A phenylalanine, the second of an adjacent pair on one strand, is the most distinctive residue at this site on a bacterial ACT domain-containing protein. The binder is an 80-residue miniprotein. Every structure and binding effect described here is computed, and none has been measured.

Target: MTRALRFSRVPGSFAISRLAAHAAVPEWALRGLFFSVTSTGEELSIVCAGAQVPAEIVHENGWACLKLHGPFPFSETGILASFVRPLSERAIPIFAVSTFDTDYVLVKEEWVEKAVQALREAGHEEAQGQNP

Starting binder: GDDEREELLRLIREVLELLQDLARRGIYDAFSVSFIVDSDDDDDAYAASVYFRKGGRPAYVYHSNDRKFLERLLDILRAL

Predicted structure:
Amino acid sequence: MTRALRFSRVPGSFAISRLAAHAAVPEWALRGLFFSVTSTGEELSIVCAGAQVPAEIVHENGWACLKLHGPFPFSETGILASFVRPLSERAIPIFAVSTFDTDYVLVKEEWVEKAVQALREAGHEEAQGQNP
Amino acid sequence: GDDEREELLRLIREVLELLQDLARRGIYDAFSVSFIVDSDDDDDAYAASVYFRKGGRPAYVYHSNDRKFLERLLDILRAL
């Protein structure tokens, strides 16, 4: 069942960084209003504000972050898929971060207006006045 | 205000350090922590989601905007 989802932009410009598995979590990763730190046996993956990532760290800058407005019960399937499908159809690269309540979808800043338009055309609603 | 936010970030930093140490020691094999400022009537309210996994099995997911929860989590992690 496809339904209209509400989303908003998280203020800021973000980076996605890759560090070695089990590396110490750097202090710069934890500055700012939004971050996500994922440690696996294969990598330490960090989403945080891009301006604070040191140049020597392997990372991709220039990501805008779209927050889906949840919460969604785990039994409800296809939420993230229905949100990102319009983006995939337009060949817009994404990076997803999931939380208990919802998902955050990062898109390159150069594509964010095209992404928002694609989401609106798919029936989703941008739910906000932008608060930088 | 800012003092409470900085204290929350300090607690989150300690949680992350302990989780990495536990992962290096083989006690847990993956974790994820997301920290999100959530706007509400209390401007100092923050949401932290902590997820971790042991041996590929389903892990605990914790979600709280309460600093006391993070303090309790630290006590638990320090005991491991």

Each step mutates the incumbent, meaning the best binder so far, and is compared with it. The starting binder has no reliably modelled position on the target.

## Step 1: Positions 5 and 29

The mutations are arginine 5 to lysine in the binder's first helix and aspartate 29 to phenylalanine in its first strand. Neither old residue has contacts that can be assigned. The result is a predicted loss. The mutant's placement is also uncertain, so contacts offer no explanation, and the starting binder stays.

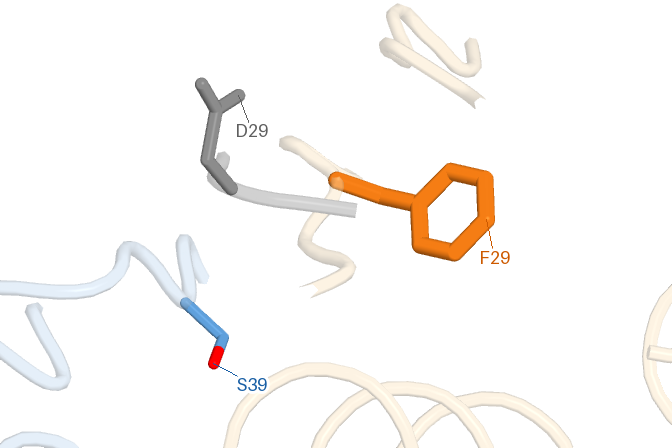
Aspartate 29 to phenylalanine near target Ser39, with the old binder laid onto the new pose, the old side chain gray, the new one orange and target residues blue. Only one of the repeated predictions is pictured each time, with dashes for its possible hydrogen bonds; the text counts only contacts that most of the models share.

## Step 2: Position 31

Phenylalanine 31 to tryptophan enlarges a first-strand aromatic that has no known partner. Predicted binding is about unchanged, and the mutation is dropped. The binder still does not dock convincingly, so this says little about the larger ring.

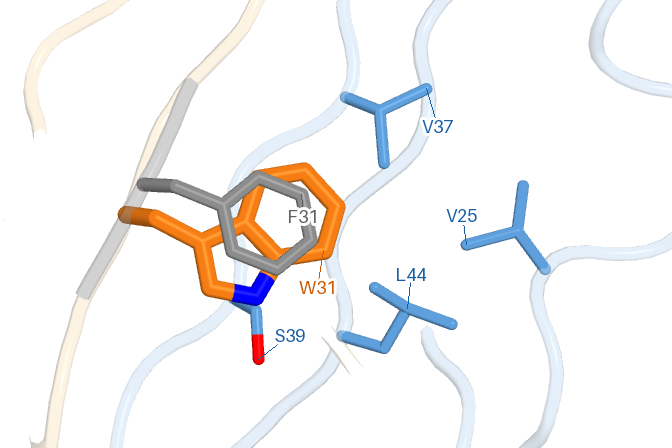
Phenylalanine 31 to tryptophan, with target Val25, Val37, Ser39 and Leu44.

## Step 3: Positions 16 and 35

Leucine 16 to isoleucine in the helix comes with phenylalanine 35 to methionine in the strand, both at positions without established contacts. The pair makes little predicted difference and is not kept. The model does place this mutant: Ile16 touches target Val25 and Leu30, while Met35 rests against target Phe35 and hydrogen-bonds with it backbone to backbone.

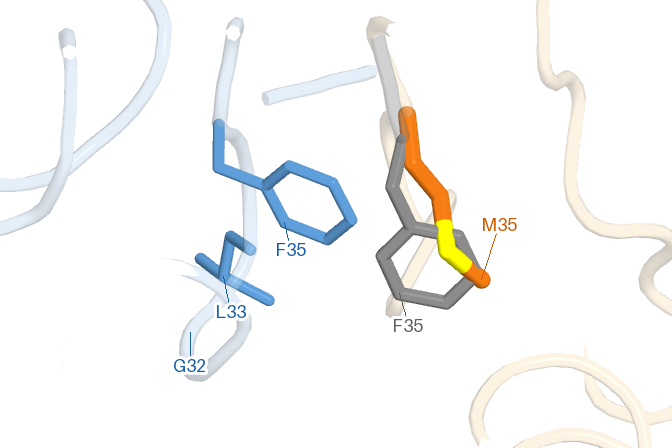
Phenylalanine 35 to methionine, with target Gly32, Leu33 and Phe35.

## Step 4: Positions 9 and 30

Next come leucine 9 to glutamate in the helix and alanine 30 to phenylalanine in the strand, again with no dependable contacts beforehand. They are expected neither to help nor to hurt. Docking remains unresolved, and the incumbent stands.

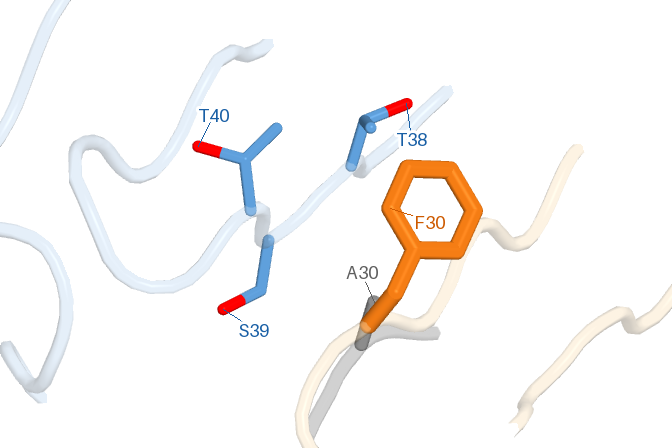
Alanine 30 to phenylalanine, with target Thr38, Ser39 and Thr40.

## Step 5: Position 37

Valine 37 to tyrosine changes a residue late in the first strand, so far without an identifiable partner. This is a predicted gain, and the mutant becomes the incumbent. Tyr37 lies against target Leu33, and their backbones share a hydrogen bond. Valine could make that bond too, so the larger side chain may be helping to settle the strand in one alignment.

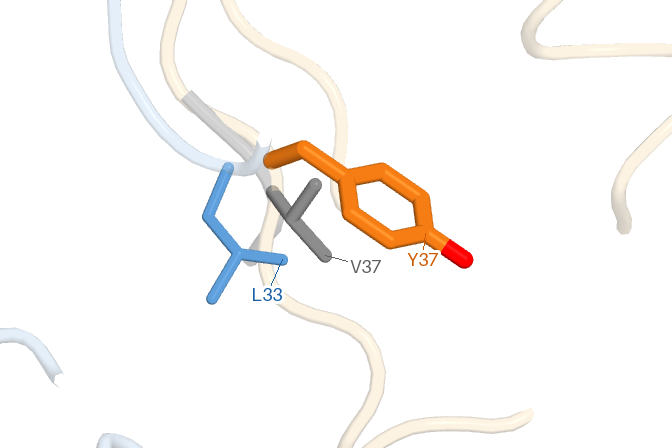
Valine 37 to tyrosine, with target Leu33.

## Step 6: Positions 31 and 62

Phenylalanine 31 to tryptophan returns, alongside tyrosine 62 to serine in a loop. Binder Phe31 now touches target Ser39 and bonds to its backbone, while Tyr62 has no lasting contact. The predicted gain is large, and both mutations are carried forward.

Trp31 keeps the Ser39 contacts and also reaches target Val25, Val37 and Leu44. Ser62 stays clear of the target. Elsewhere, binder Leu16 loses touch with target Val37, and binder Tyr37 with target Leu33. Covering a hydrophobic patch with the bigger ring is a plausible reason for the gain, but tryptophan alone was neutral in the starting binder, and the two mutations are not separated here.

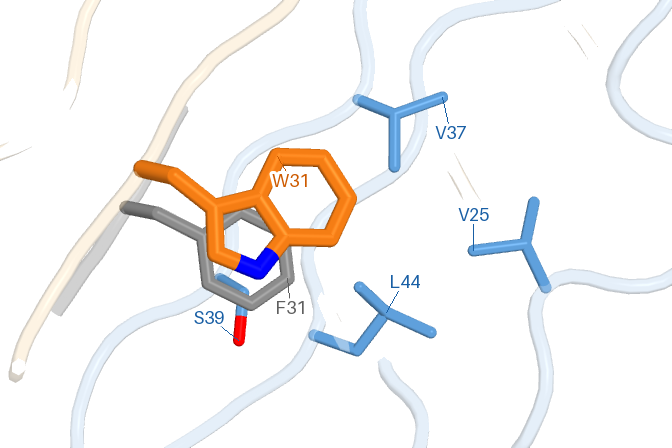
Phenylalanine 31 to tryptophan, with target Val25, Val37, Ser39 and Leu44.

## Step 7: Position 20

Glutamine 20 to glutamate alters a helix residue that hydrogen-bonds to target Ser39 and the backbone of target Ala21 and Ala23, and leans on target His22. It is expected to hurt badly and is rejected.

Glu20 instead touches target Ala24 and bonds to the backbone of target Val25. Binder Arg24 also loses its bond to the His22 backbone. Glutamine's amide can donate hydrogen bonds to carbonyls and a charged carboxylate cannot, which probably explains why the network comes apart.

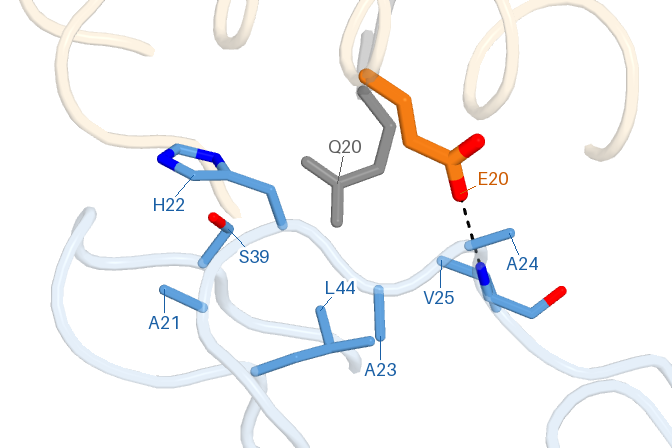
Glutamine 20 to glutamate, with target Ala21, His22, Ala23, Ala24, Val25 and Ser39.

## Step 8: Positions 33 and 40

Valine 33 to alanine in the strand is paired with aspartate 40 to methionine in a loop. Binder Val33 makes a backbone hydrogen bond with target Val37, and Asp40 has no consistent partner. A large predicted loss follows, so neither is kept.

The binder shifts. Ala33 lacks the backbone bond and only grazes target residues 37 to 39, while Met40 brushes target Pro11. Despite new contacts along the strand, binder Leu16, Gln20 and Trp31 each lose one. Alanine favors strands less than valine does and may loosen the pairing, though Met40 could contribute.

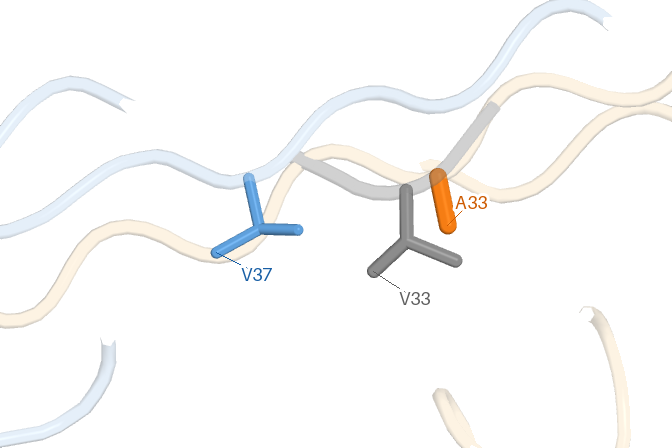
Valine 33 to alanine near target Val37, with the old binder laid onto the new pose.

## Step 9: Positions 16 and 23

Two helix mutations come together, leucine 16 to glutamate and alanine 23 to lysine. Leu16 sits against target Val25 and Leu30, whereas Ala23 only skims target His22. The combination is expected to hurt and is discarded.

Glu16 lies against target Val25 and Val37, and Lys23 bonds to the backbone of target Ala21 and Thr40. Binder Gln20 slips off target His22, and binder Trp31 off target Leu44. Placing a charge among hydrophobic side chains is a likely cost, although the lysine may also disturb its neighbors.

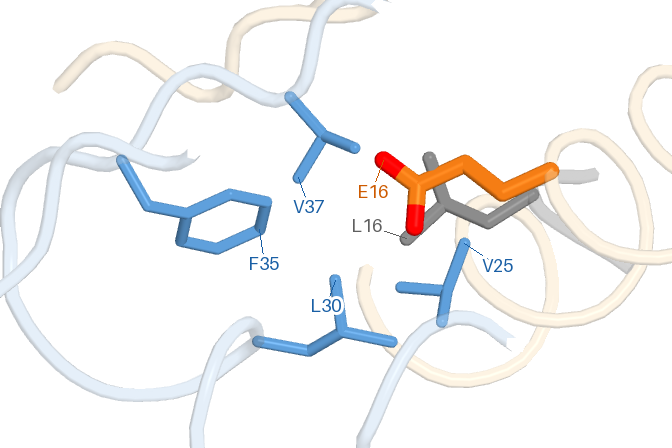
Leucine 16 to glutamate, with target Val25, Leu30, Phe35 and Val37.

## Step 10: Positions 34 and 63

This step combines serine 34 to threonine in the strand with histidine 63 to glycine in a loop. Ser34 touches and hydrogen-bonds to target Ser36. His63 contacts target Phe100 and Asp101, bonding to the latter. Predicted binding holds about level, and the incumbent stays.

Thr34 keeps the Ser36 bond and adds target Phe34 and Thr99, while Gly63 gives up the histidine's contacts. The effects may cancel, or both may be small.

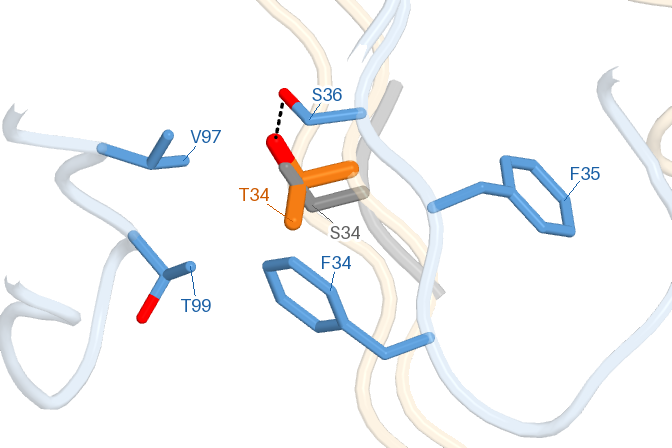
Serine 34 to threonine, with target Phe34, Ser36 and Thr99.

## Step 11: Positions 35 and 49

The mutations are phenylalanine 35 to tryptophan and, in the second strand, serine 49 to tryptophan. Binder Phe35 meets target Phe35 through both packing and a backbone bond, and Ser49 touches target Thr99. Together they give a predicted loss and are dropped.

Trp35 reproduces the old contacts. Trp49 extends to target Phe100, but binder His63 loses its hold on target Phe100 and Asp101. The added bulk may crowd the interface, though neither ring can be singled out.

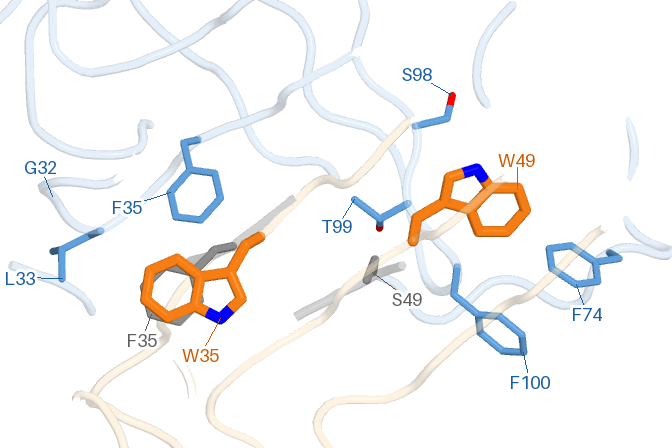
Phenylalanine 35 to tryptophan and serine 49 to tryptophan, with target Phe35, Thr99 and Phe100.

## Step 12: Positions 32 and 40

Serine 32 to arginine accompanies aspartate 40 to threonine. Ser32, in the strand, hydrogen-bonds to target Thr38 and the backbone of target Val37, while Asp40 has no steady partner. The pair is expected to hurt, leaving the incumbent in place.

Arg32 still touches Thr38 but makes neither bond, and Thr40 meets target Pro11. The binder moves, and its Gln20 loses both bonds to the target backbone. A long side chain probably cannot replace serine's short-range bonding, although position 40 may share responsibility.

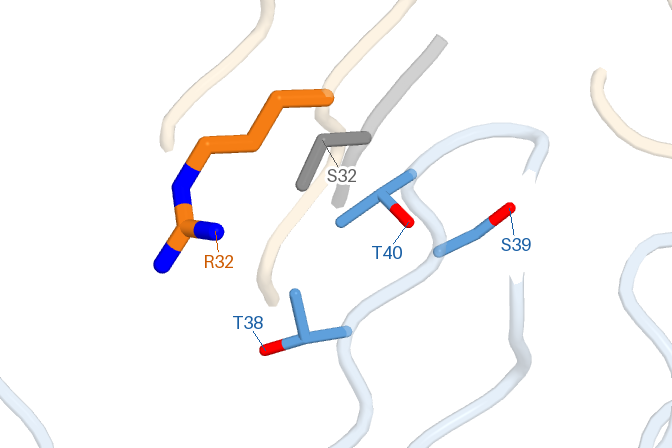
Serine 32 to arginine near target Thr38, Ser39 and Thr40, with the old binder laid onto the new pose.

## Step 13: Position 47

Alanine 47 to serine adds a hydroxyl to a second-strand residue that has no persistent target contact. The outcome is a predicted loss, so alanine stays. Ser47 finds no partner either, and the only change, binder Tyr37 regaining target Leu33, does not explain the result.

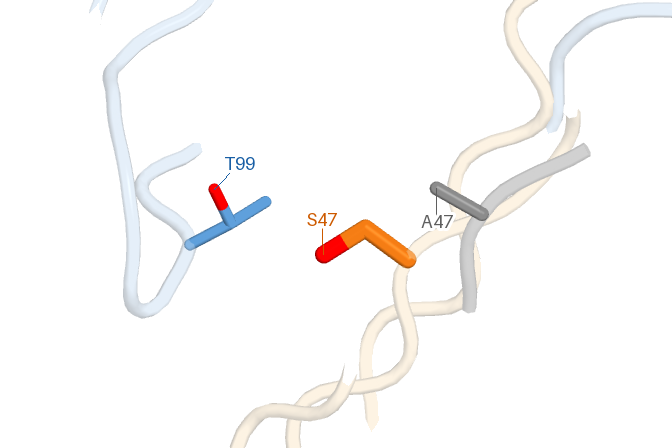
Alanine 47 to serine, with target Thr99.

## Step 14: Position 35

Phenylalanine 35 to tyrosine modifies the binder residue that lies against target Phe35 and bonds to its backbone. This brings a large predicted loss and is rejected.

Tyr35 keeps both interactions and adds target Leu33. However, binder Gln20 loses its bond to target Ala21, binder Trp31 leaves target Leu44, and contacts around target Phe100 rearrange. The extra hydroxyl may fit poorly in a snug, nonpolar spot and nudge the rest of the interface.

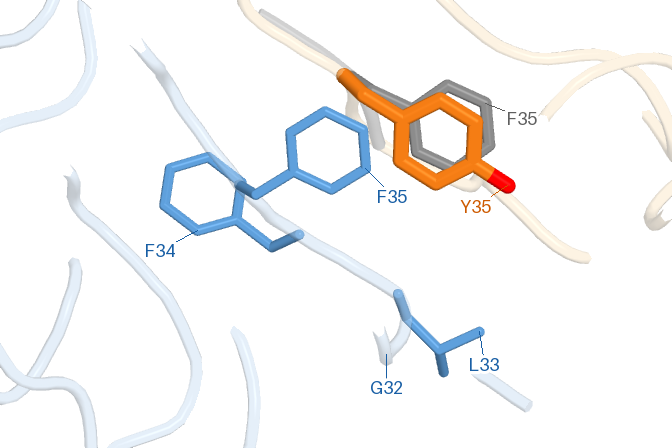
Phenylalanine 35 to tyrosine, with target Leu33, Phe34 and Phe35.

## Step 15: Positions 34 and 38

Serine 34 to threonine is tried again, now with aspartate 38 to tyrosine. Ser34 bonds to target Ser36, and Asp38, late in the same strand, has no regular contact. The pair is expected to help, and both mutations join the incumbent.

Thr34 again retains the Ser36 bond while reaching target Phe34 and Thr99. Tyr38 lies along the target's tail, touching Gln130, Asn131 and Pro132 and bonding to the Asn131 backbone. Both add contact surface, a likely source of the gain, but neither is tested alone.

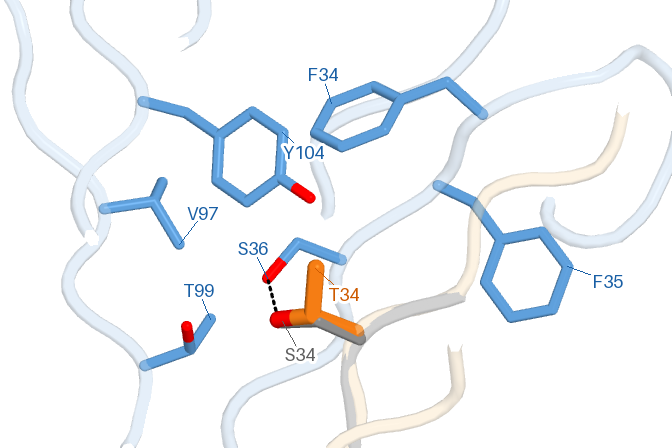
Serine 34 to threonine, with target Phe34, Ser36 and Thr99.

## Step 16: Positions 32 and 47

Serine 32 to glutamate is combined with alanine 47 to serine. Ser32 bonds to target Thr38 and the target Val37 backbone, and Ala47 makes no stable contact. A predicted loss results, and neither is retained.

Glu32 keeps the Thr38 bond but loses the one to Val37, as arginine did. Ser47 now touches target Pro132. The missing bond may matter, but Ser47 was unfavorable alone and could account for the loss.

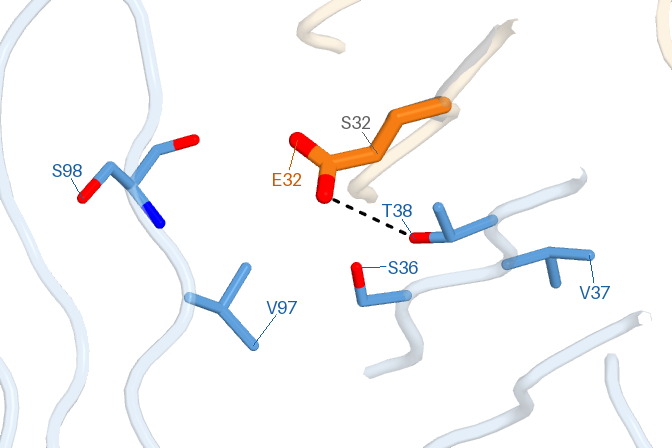
Serine 32 to glutamate, with target Ser36, Val37 and Thr38.

## Step 17: Positions 35 and 49

Phenylalanine 35 to tyrosine comes with serine 49 to threonine. The old residues contact target Phe35 and Thr99, respectively. This pairing is expected to hurt, and the incumbent is unchanged.

Both new residues keep those contacts, while binder Tyr38 no longer lies against target Asn131. That small change explains little, but step 14 makes Tyr35 the likelier cause.

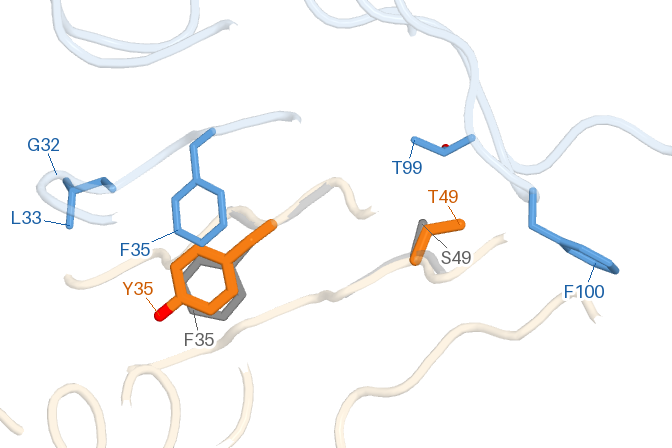
Phenylalanine 35 to tyrosine and serine 49 to threonine, with target Phe35, Thr99 and Phe100.

## What this target wants

The best design overall comes from step 15 and carries Trp31, Thr34, Tyr37, Tyr38 and Ser62. It has a confidently modelled interface and a large predicted gain over the start.

Final binder: GDDEREELLRLIREVLELLQDLARRGIYDAWSVTFIYYSDDDDDAYAASVYFRKGGRPAYVSHSNDRKFLERLLDILRAL

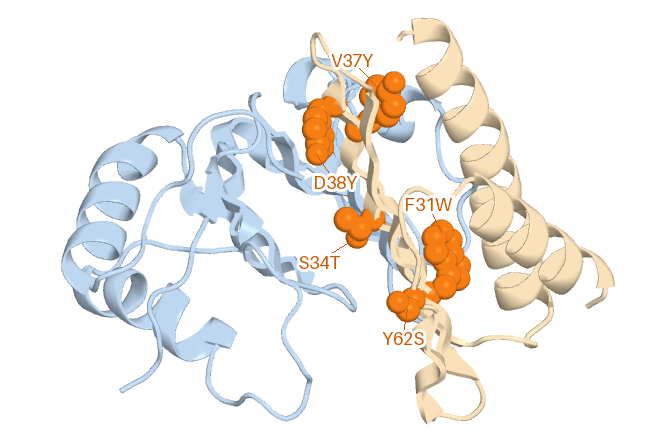
The final complex, with the target pale blue, the binder pale orange and side chains that differ from the start as orange spheres.

The predictions favor a binder strand that pairs with the target's, with backbone bonds from binder positions 31, 33, 35 and 37 to target Ser39, Val37, Phe35 and Leu33. Along it, they favor tryptophan at 31 for the hydrophobic patch, strand-forming valine at 33, phenylalanine at 35 and tyrosine at 37. Between these, the best design has small hydroxyl side chains at 32 and 34, and its Tyr38 reaches the target's tail.

The binder's helix supplies the other main contacts. Its Leu9 and Ile12 cover target Phe35, Leu16 meets target Val25, Leu30 and Val37, and Arg13 forms a salt bridge with target Glu27. Position 20 is best served by glutamine's hydrogen-bond donors, with binder Arg5 and Arg24 adding further bonds to the target backbone.

The clearest things to avoid, each predicted to hurt alone, are glutamate at 20, tyrosine at 35 and serine at 47. Paired mutations also argue, less firmly, against a charge at 16, long charged side chains at 32, alanine at 33 and tryptophan at 35 or 49.